The target was a DUF1330 domain-containing protein from Pseudomonadota, and its site was a helical surface, contacted here by an antibody Fv.

Target sequence: MKGYLVLDFSITDFNVFKEYIEKIPQFIHQHGGKYIVQGVVPETMEGDWSPERLVILEFPSPEKAKAFLKDPDAQPLFAIRHDSTKSQLILLKDATRALQYYRDQPVT

Starting Fv: VH: QVQLVQSGAEVKKPGASVKVSCKAFGYTFTSDVMHWVRQAPGQGLEWVGWIYPKNGVSNYAQKFQGRVTMTRDTSISTAYMELSRLRSDDTAVYYCARKEFLIFGLDIWGQGTMVTVSS VL: DIQMTQSPSSVSASVGDRVTIACRASESIDNFLNWYQQRPGKAPQLLIYAASNLQSGVPSRFSGSGSGTDFTLTINSLQPEDFATYYCQQEYELPFTFGGGTKLEIK

Predicted starting complex, target first:
């Protein structure tokens, strides 16, 4: 039962942001996570959502993803990211069950 | 040798402020996070907050929000903790302690600074 | 916040005894548990990190075990210099929280 973190961000200070990029992979790996999408420029296919860059991380569980976000040693790095980007972050839970749930409910 | 040396004991009245210093020796001050922990007389340990000296970002325990400020001066490898609007239950020994990224534990502690708040 | 409950609050033992100290977390902290030793009038010193690993320079008579919510510090063959207060501390999330301490007294 995988957990996914999706980060939508734009860089406002490259020199500050660089420290985050250099150090954060070790924390991701510490909690069993890996990059699925590593800061690529997405193409908008419909709607108004136009992220400058997107990261998708996969974790063995939603609990591991949350543990990564709570990690006391990562907090200074998250503060660096907040100061050097405009970013939004969401967690996708129960991903393996999502298709079954949609089939039981009408799409509106 | 790695060590943290703190400023001397302080006696304050309620409503005053105190600023404790913590000078780092024997390691690169900007490489690691500095935590502050306090201990009331005869009591246990209580976390106050952290500062990352490289860029000065910090975070505080909720009970200290609005009363504590953590700063640093990288030119002299020194961290500071200032606590305002002091009250008698702020009487404690205040410790600085080093935390390395991805390494467990607060491995180096300052000697502590006694802050006594009495009317 | 994660509460850390430590027991006993004090223990009296003789040189050569085996002493165990318990620490319980209010929710799972995996192995993110450290132990500190504090001698009277001194700052705490890191003793054990990540539940079971001895800090450099710590005698092998100290050991730690546990994961999740239940943890134990064991001192085999107690020595006079082990007279101190011992604290557990979780490093799973902020705020860092400590157990209430266990004062070890040598008879």

The site combined nonpolar residues (F27, P72, P76, A79, I80) with glutamines (Q26, Q30, Q75) and charged side chains (E19, K23, K70, D73, D83). Target residues appear without a prefix, while H: and L: mark the antibody's heavy and light chains, each numbered sequentially. All structures and binding outcomes were predictions from computed models, not measurements. Each mutant was made from and compared with the best so far, the working design.

Changing Y to L at position H:52 and E to M at L:91 decreased predicted affinity. H:Y52 had hydrogen-bonded to E19 and K23 and rested against P76 and I80, while L:E91 had sat near the like-charged D73. The mutant could not be placed reliably, but losing the tyrosine's contacts may have outweighed any relief from repulsion.

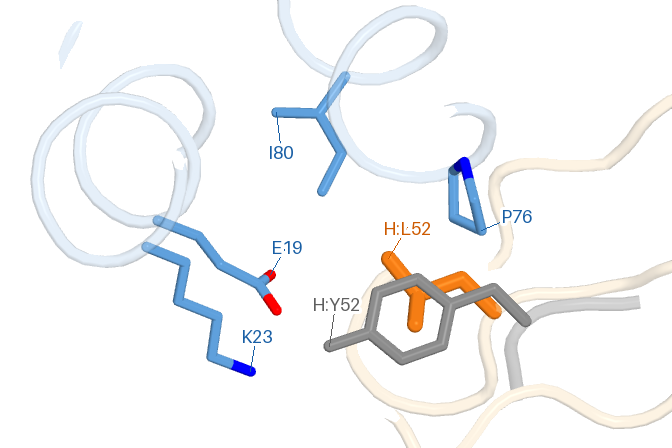
Y to L at H:52 beside E19, K23, P76 and I80, with the old side chain gray, the new one orange and target residues blue. These views use one predicted model apiece and draw its polar contacts as dashes; the discussion ignores those that don't recur across predictions.

Modelled engagement waned with L to M at position H:102. The leucine had lain against Q26 and F27, with a backbone hydrogen bond to D73. No dependable structure emerged to explain why the more flexible methionine fared worse.

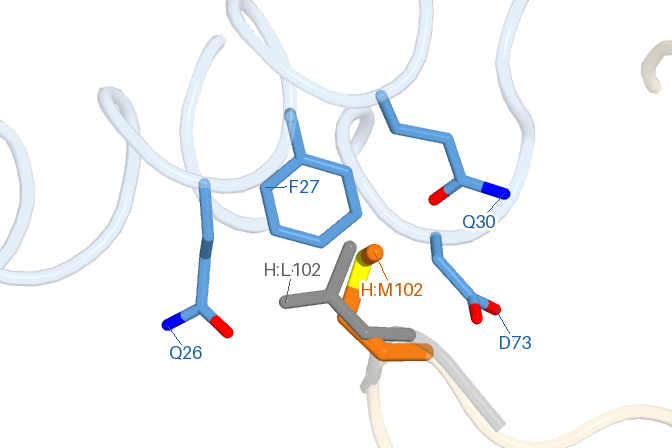
L to M at H:102, with Q26, F27, Q30 and D73.

With I to H at position H:103 and E to M at L:93, the predicted grip loosened. H:I103 had only grazed D73, whereas L:E93 had formed a salt bridge with K70. Methionine's lack of charge was a plausible cause, though the mutant's placement was uncertain.

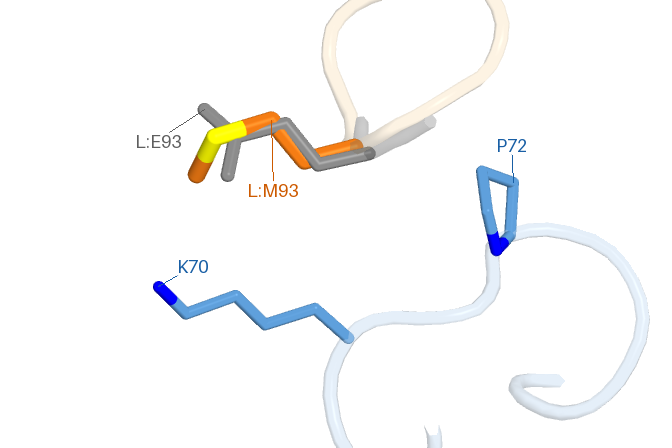
E to M at L:93, with K70 and P72.

N to A at position H:55 made predicted binding far stronger. Alanine kept the contact with I80, which H:V57 now reached too, while H:V33 lost its packing against P76 and L:E93 against K70. A small nonpolar group probably suited I80 better than a polar amide did. This mutant became the working design.

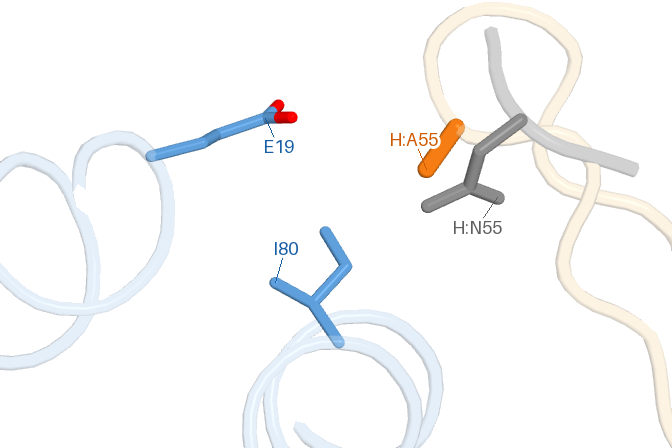
N to A at H:55, with E19 and I80.

Against that design, a mutant combining W to S at position H:50, Y to L at H:52 and L to F at L:94 was predicted to bind far more weakly. H:W50 had covered Q75 and P76, and L:L94 had met P72 and Q75. No trustworthy arrangement was found, but removing two aromatic side chains, along with the hydrogen bonds of H:Y52, probably left the site poorly covered.

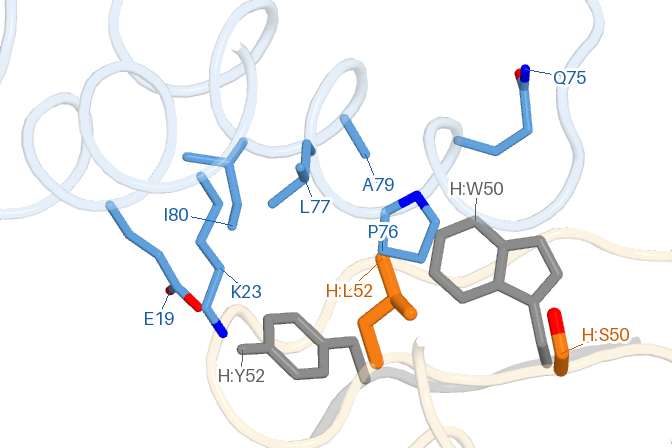
Y to L at H:52 and W to S at H:50, overlaid on the earlier design's pose, near E19, K23, Q75, P76 and I80.

Changing L to T at position H:102 and I to R at H:103 increased predicted affinity, and both were carried forward. Threonine gave up leucine's contacts and merely brushed Q26, and arginine made no lasting contact. Elsewhere, H:V33 gained packing against P76, H:K99 against D73 and H:F101 against K23, but losses included the hydrogen bond from H:Y52 to K23. These mixed shifts did not clearly explain the gain.

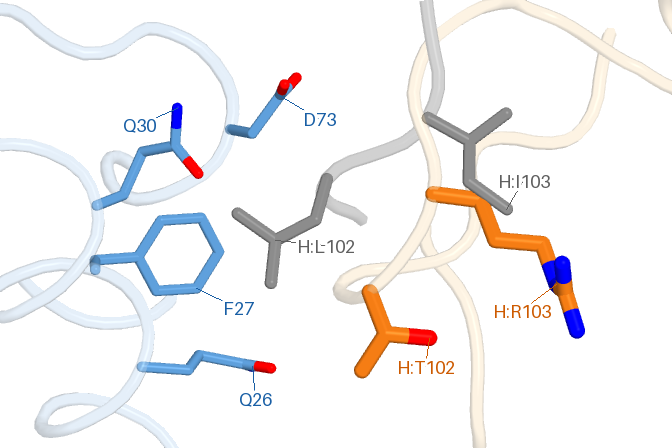
L to T at H:102 and I to R at H:103, with Q26, F27, Q30 and D73.

Computed engagement waned on reverting R to I at position H:103. Neither residue held a steady contact with the target. Arginine therefore helped in this background and was kept, though the contacts gave no reason for its effect.

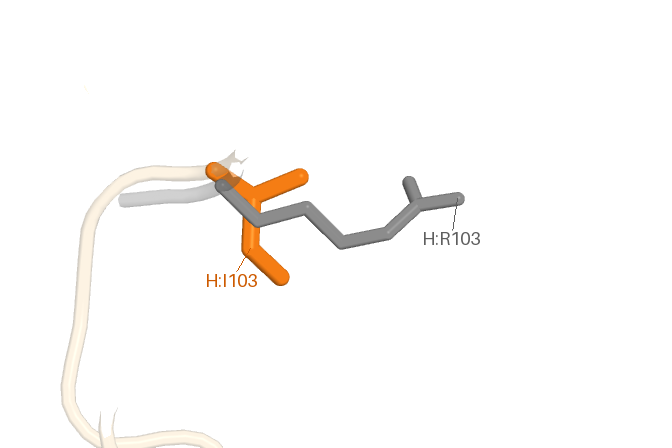
R to I at H:103, with no target residue near enough to draw.

With K to D at position H:54 and S to T at H:58, the modelled grip loosened sharply. The salt bridge from H:K54 to E19 gave way to two neighbouring negative charges, while H:58 stayed off the target. The charge reversal was the likelier cause, even though H:Y52 regained its hydrogen bond to K23.

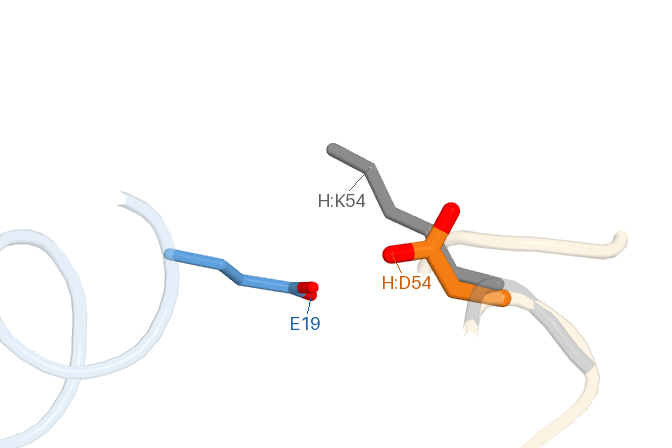
K to D at H:54, with E19.

V to D at position H:57 with E to S at L:93 made predicted binding weaker. Like valine, aspartate touched A79, but it brought a negative charge near D83. Serine lay against K70 without the former salt bridge. Either cost could have outweighed the new packing of L:F32 against Q30 and L:Y92 against A67.

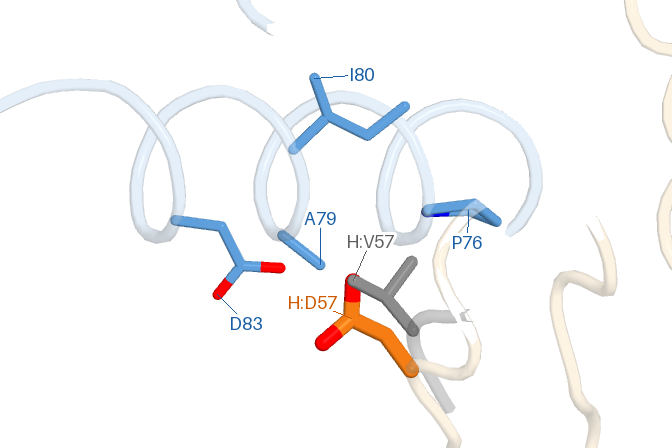
V to D at H:57, with P76, A79, I80 and D83.

Compared with the working design, F to L at both positions H:101 and H:104 gave far weaker computed binding. H:L101 kept K23 and L77 but lost F27 and P76, and H:L104 left Q30 and only skimmed D73. The salt bridge from L:E93 to K70 also disappeared. The leucines apparently could not fill in for the broad rings, although H:T102 gained packing against Q26 and F27.

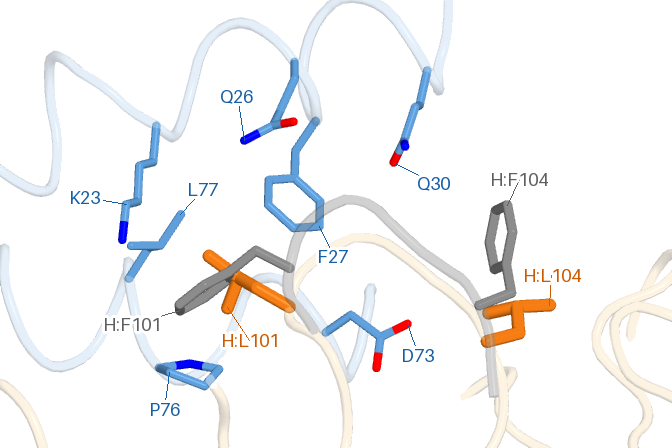
F to L at H:101 and H:104, near K23, F27, Q30, D73, P76 and L77.

Together, E to Q at position H:100, T to K at H:102 and F to K at L:32 increased predicted affinity. Where threonine had hardly reached Q26, H:K102 hydrogen-bonded to it, lay against F27 and restored the backbone hydrogen bond to D73. Lysine's long hydrocarbon stem and polar tip plausibly suited this mixed surface. H:Q100 newly grazed D73, and L:K32 gave up the phenylalanine's contact with the target's H31.

Elsewhere, H:W50 reached A79, H:V57 regained I80 and H:Y52 again bonded to K23, while H:V33, H:K99 and H:F101 lost some packing. No single change could be credited, and all three entered the working design.

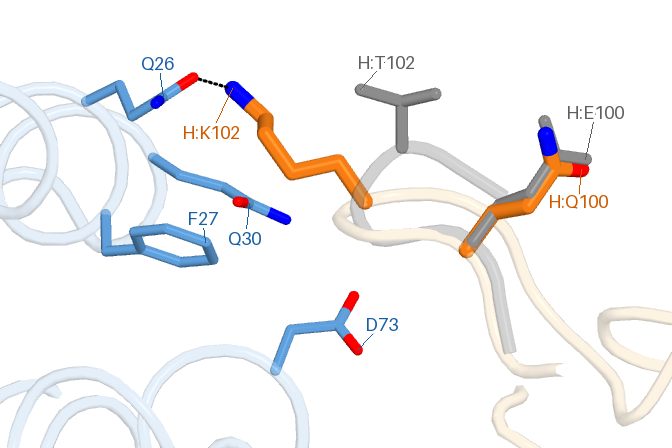
T to K at H:102 and E to Q at H:100, with the old binder overlaid on the new pose, beside Q26, F27, Q30 and D73.

Predicted engagement waned with Q to P at position H:100, E to S at L:93 and L to F at L:94. Serine forfeited the K70 salt bridge, while phenylalanine kept leucine's partners, P72 and Q75. Proline made no stable contact and may have reshaped its loop, since H:F101 exchanged D73 and P76 for F27.

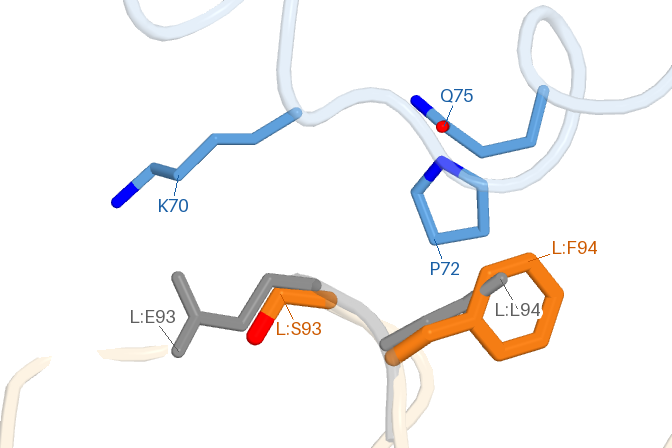
L to F at L:94 and E to S at L:93, with K70, P72 and Q75.

The modelled grip loosened greatly with K to Y at position H:99. Lysine had formed a salt bridge with D73, whereas tyrosine hydrogen-bonded to it and packed against it. This lone change suggested that a neutral partner was a poor substitute for a positive charge beside D73.

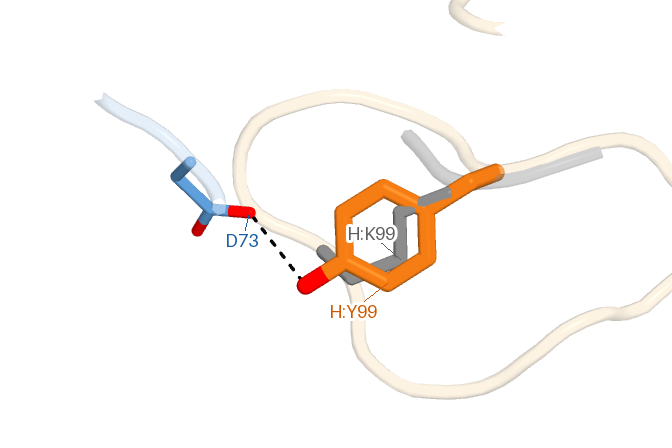
K to Y at H:99, with D73.

K to V at position H:102 with L to T at L:94 made predicted binding far weaker. Valine lost the hydrogen bonds to Q26 and D73 and the contact with F27. Threonine lost Q75 and scarcely reached P72. Both side chains may have been too short here, and H:W50 also lost A79 and H:Y52 its bond to K23.

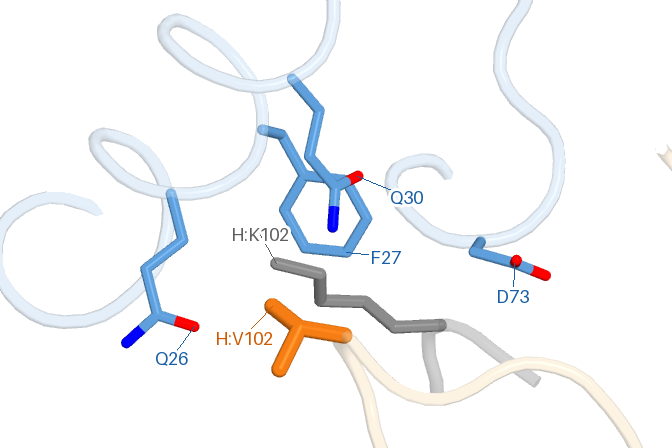
K to V at H:102, with Q26, F27, Q30 and D73.

Relative to the working design, K to E at position H:54 with V to D at H:57 gave far weaker predicted binding. H:E54 faced E19 with a like charge in place of a salt bridge. H:D57 kept A79, lost P76 and I80, and sat near D83. Repulsion was a likely cause, consistent with the earlier acidic changes at both positions.

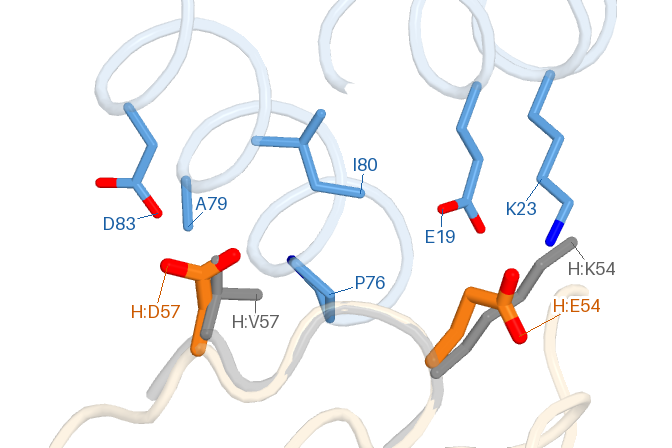
V to D at H:57 and K to E at H:54, with E19, K23, P76, A79, I80 and D83.

The best design overall carried H:A55, H:Q100, H:K102, H:R103 and L:K32. Its interface was modelled with confidence, and it was predicted to bind far more strongly than the starting Fv.

Final Fv: VH: QVQLVQSGAEVKKPGASVKVSCKAFGYTFTSDVMHWVRQAPGQGLEWVGWIYPKAGVSNYAQKFQGRVTMTRDTSISTAYMELSRLRSDDTAVYYCARKQFKRFGLDIWGQGTMVTVSS VL: DIQMTQSPSSVSASVGDRVTIACRASESIDNKLNWYQQRPGKAPQLLIYAASNLQSGVPSRFSGSGSGTDFTLTINSLQPEDFATYYCQQEYELPFTFGGGTKLEIK

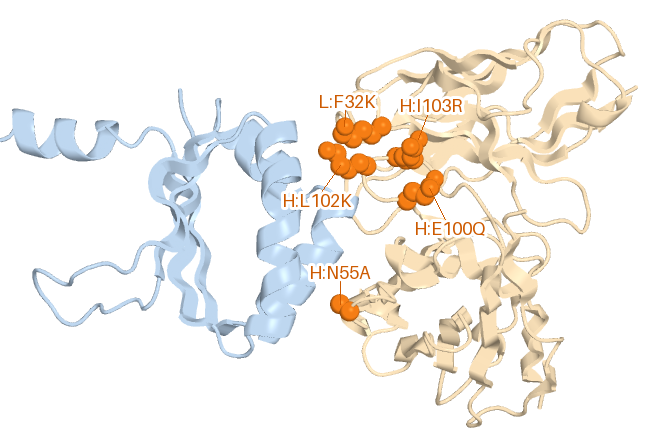
The whole final complex, with the target pale blue, the binder pale orange and side chains that differ from the start as orange spheres.

The predictions favored nonpolar cover over P72, P76, A79 and I80: aromatics at H:50, H:52, H:101 and L:96, a small alanine at H:55, valine at H:57 and leucine at L:94. Of these, only the alanine was tested alone, and L:96 was never varied. Around that patch they favored complementary charges, with lysine at H:54 for E19, lysine at H:99 for D73 and glutamate at L:93 for K70. Hydrogen bonds came from tyrosine at H:52 to E19 and K23 and from lysine at H:102 to Q26, while arginine was preferred at H:103 without a steady contact. The predictions argued against acidic residues facing E19 or D83, against neutralizing the salt bridges and against shrinking the aromatic side chains of the heavy chain.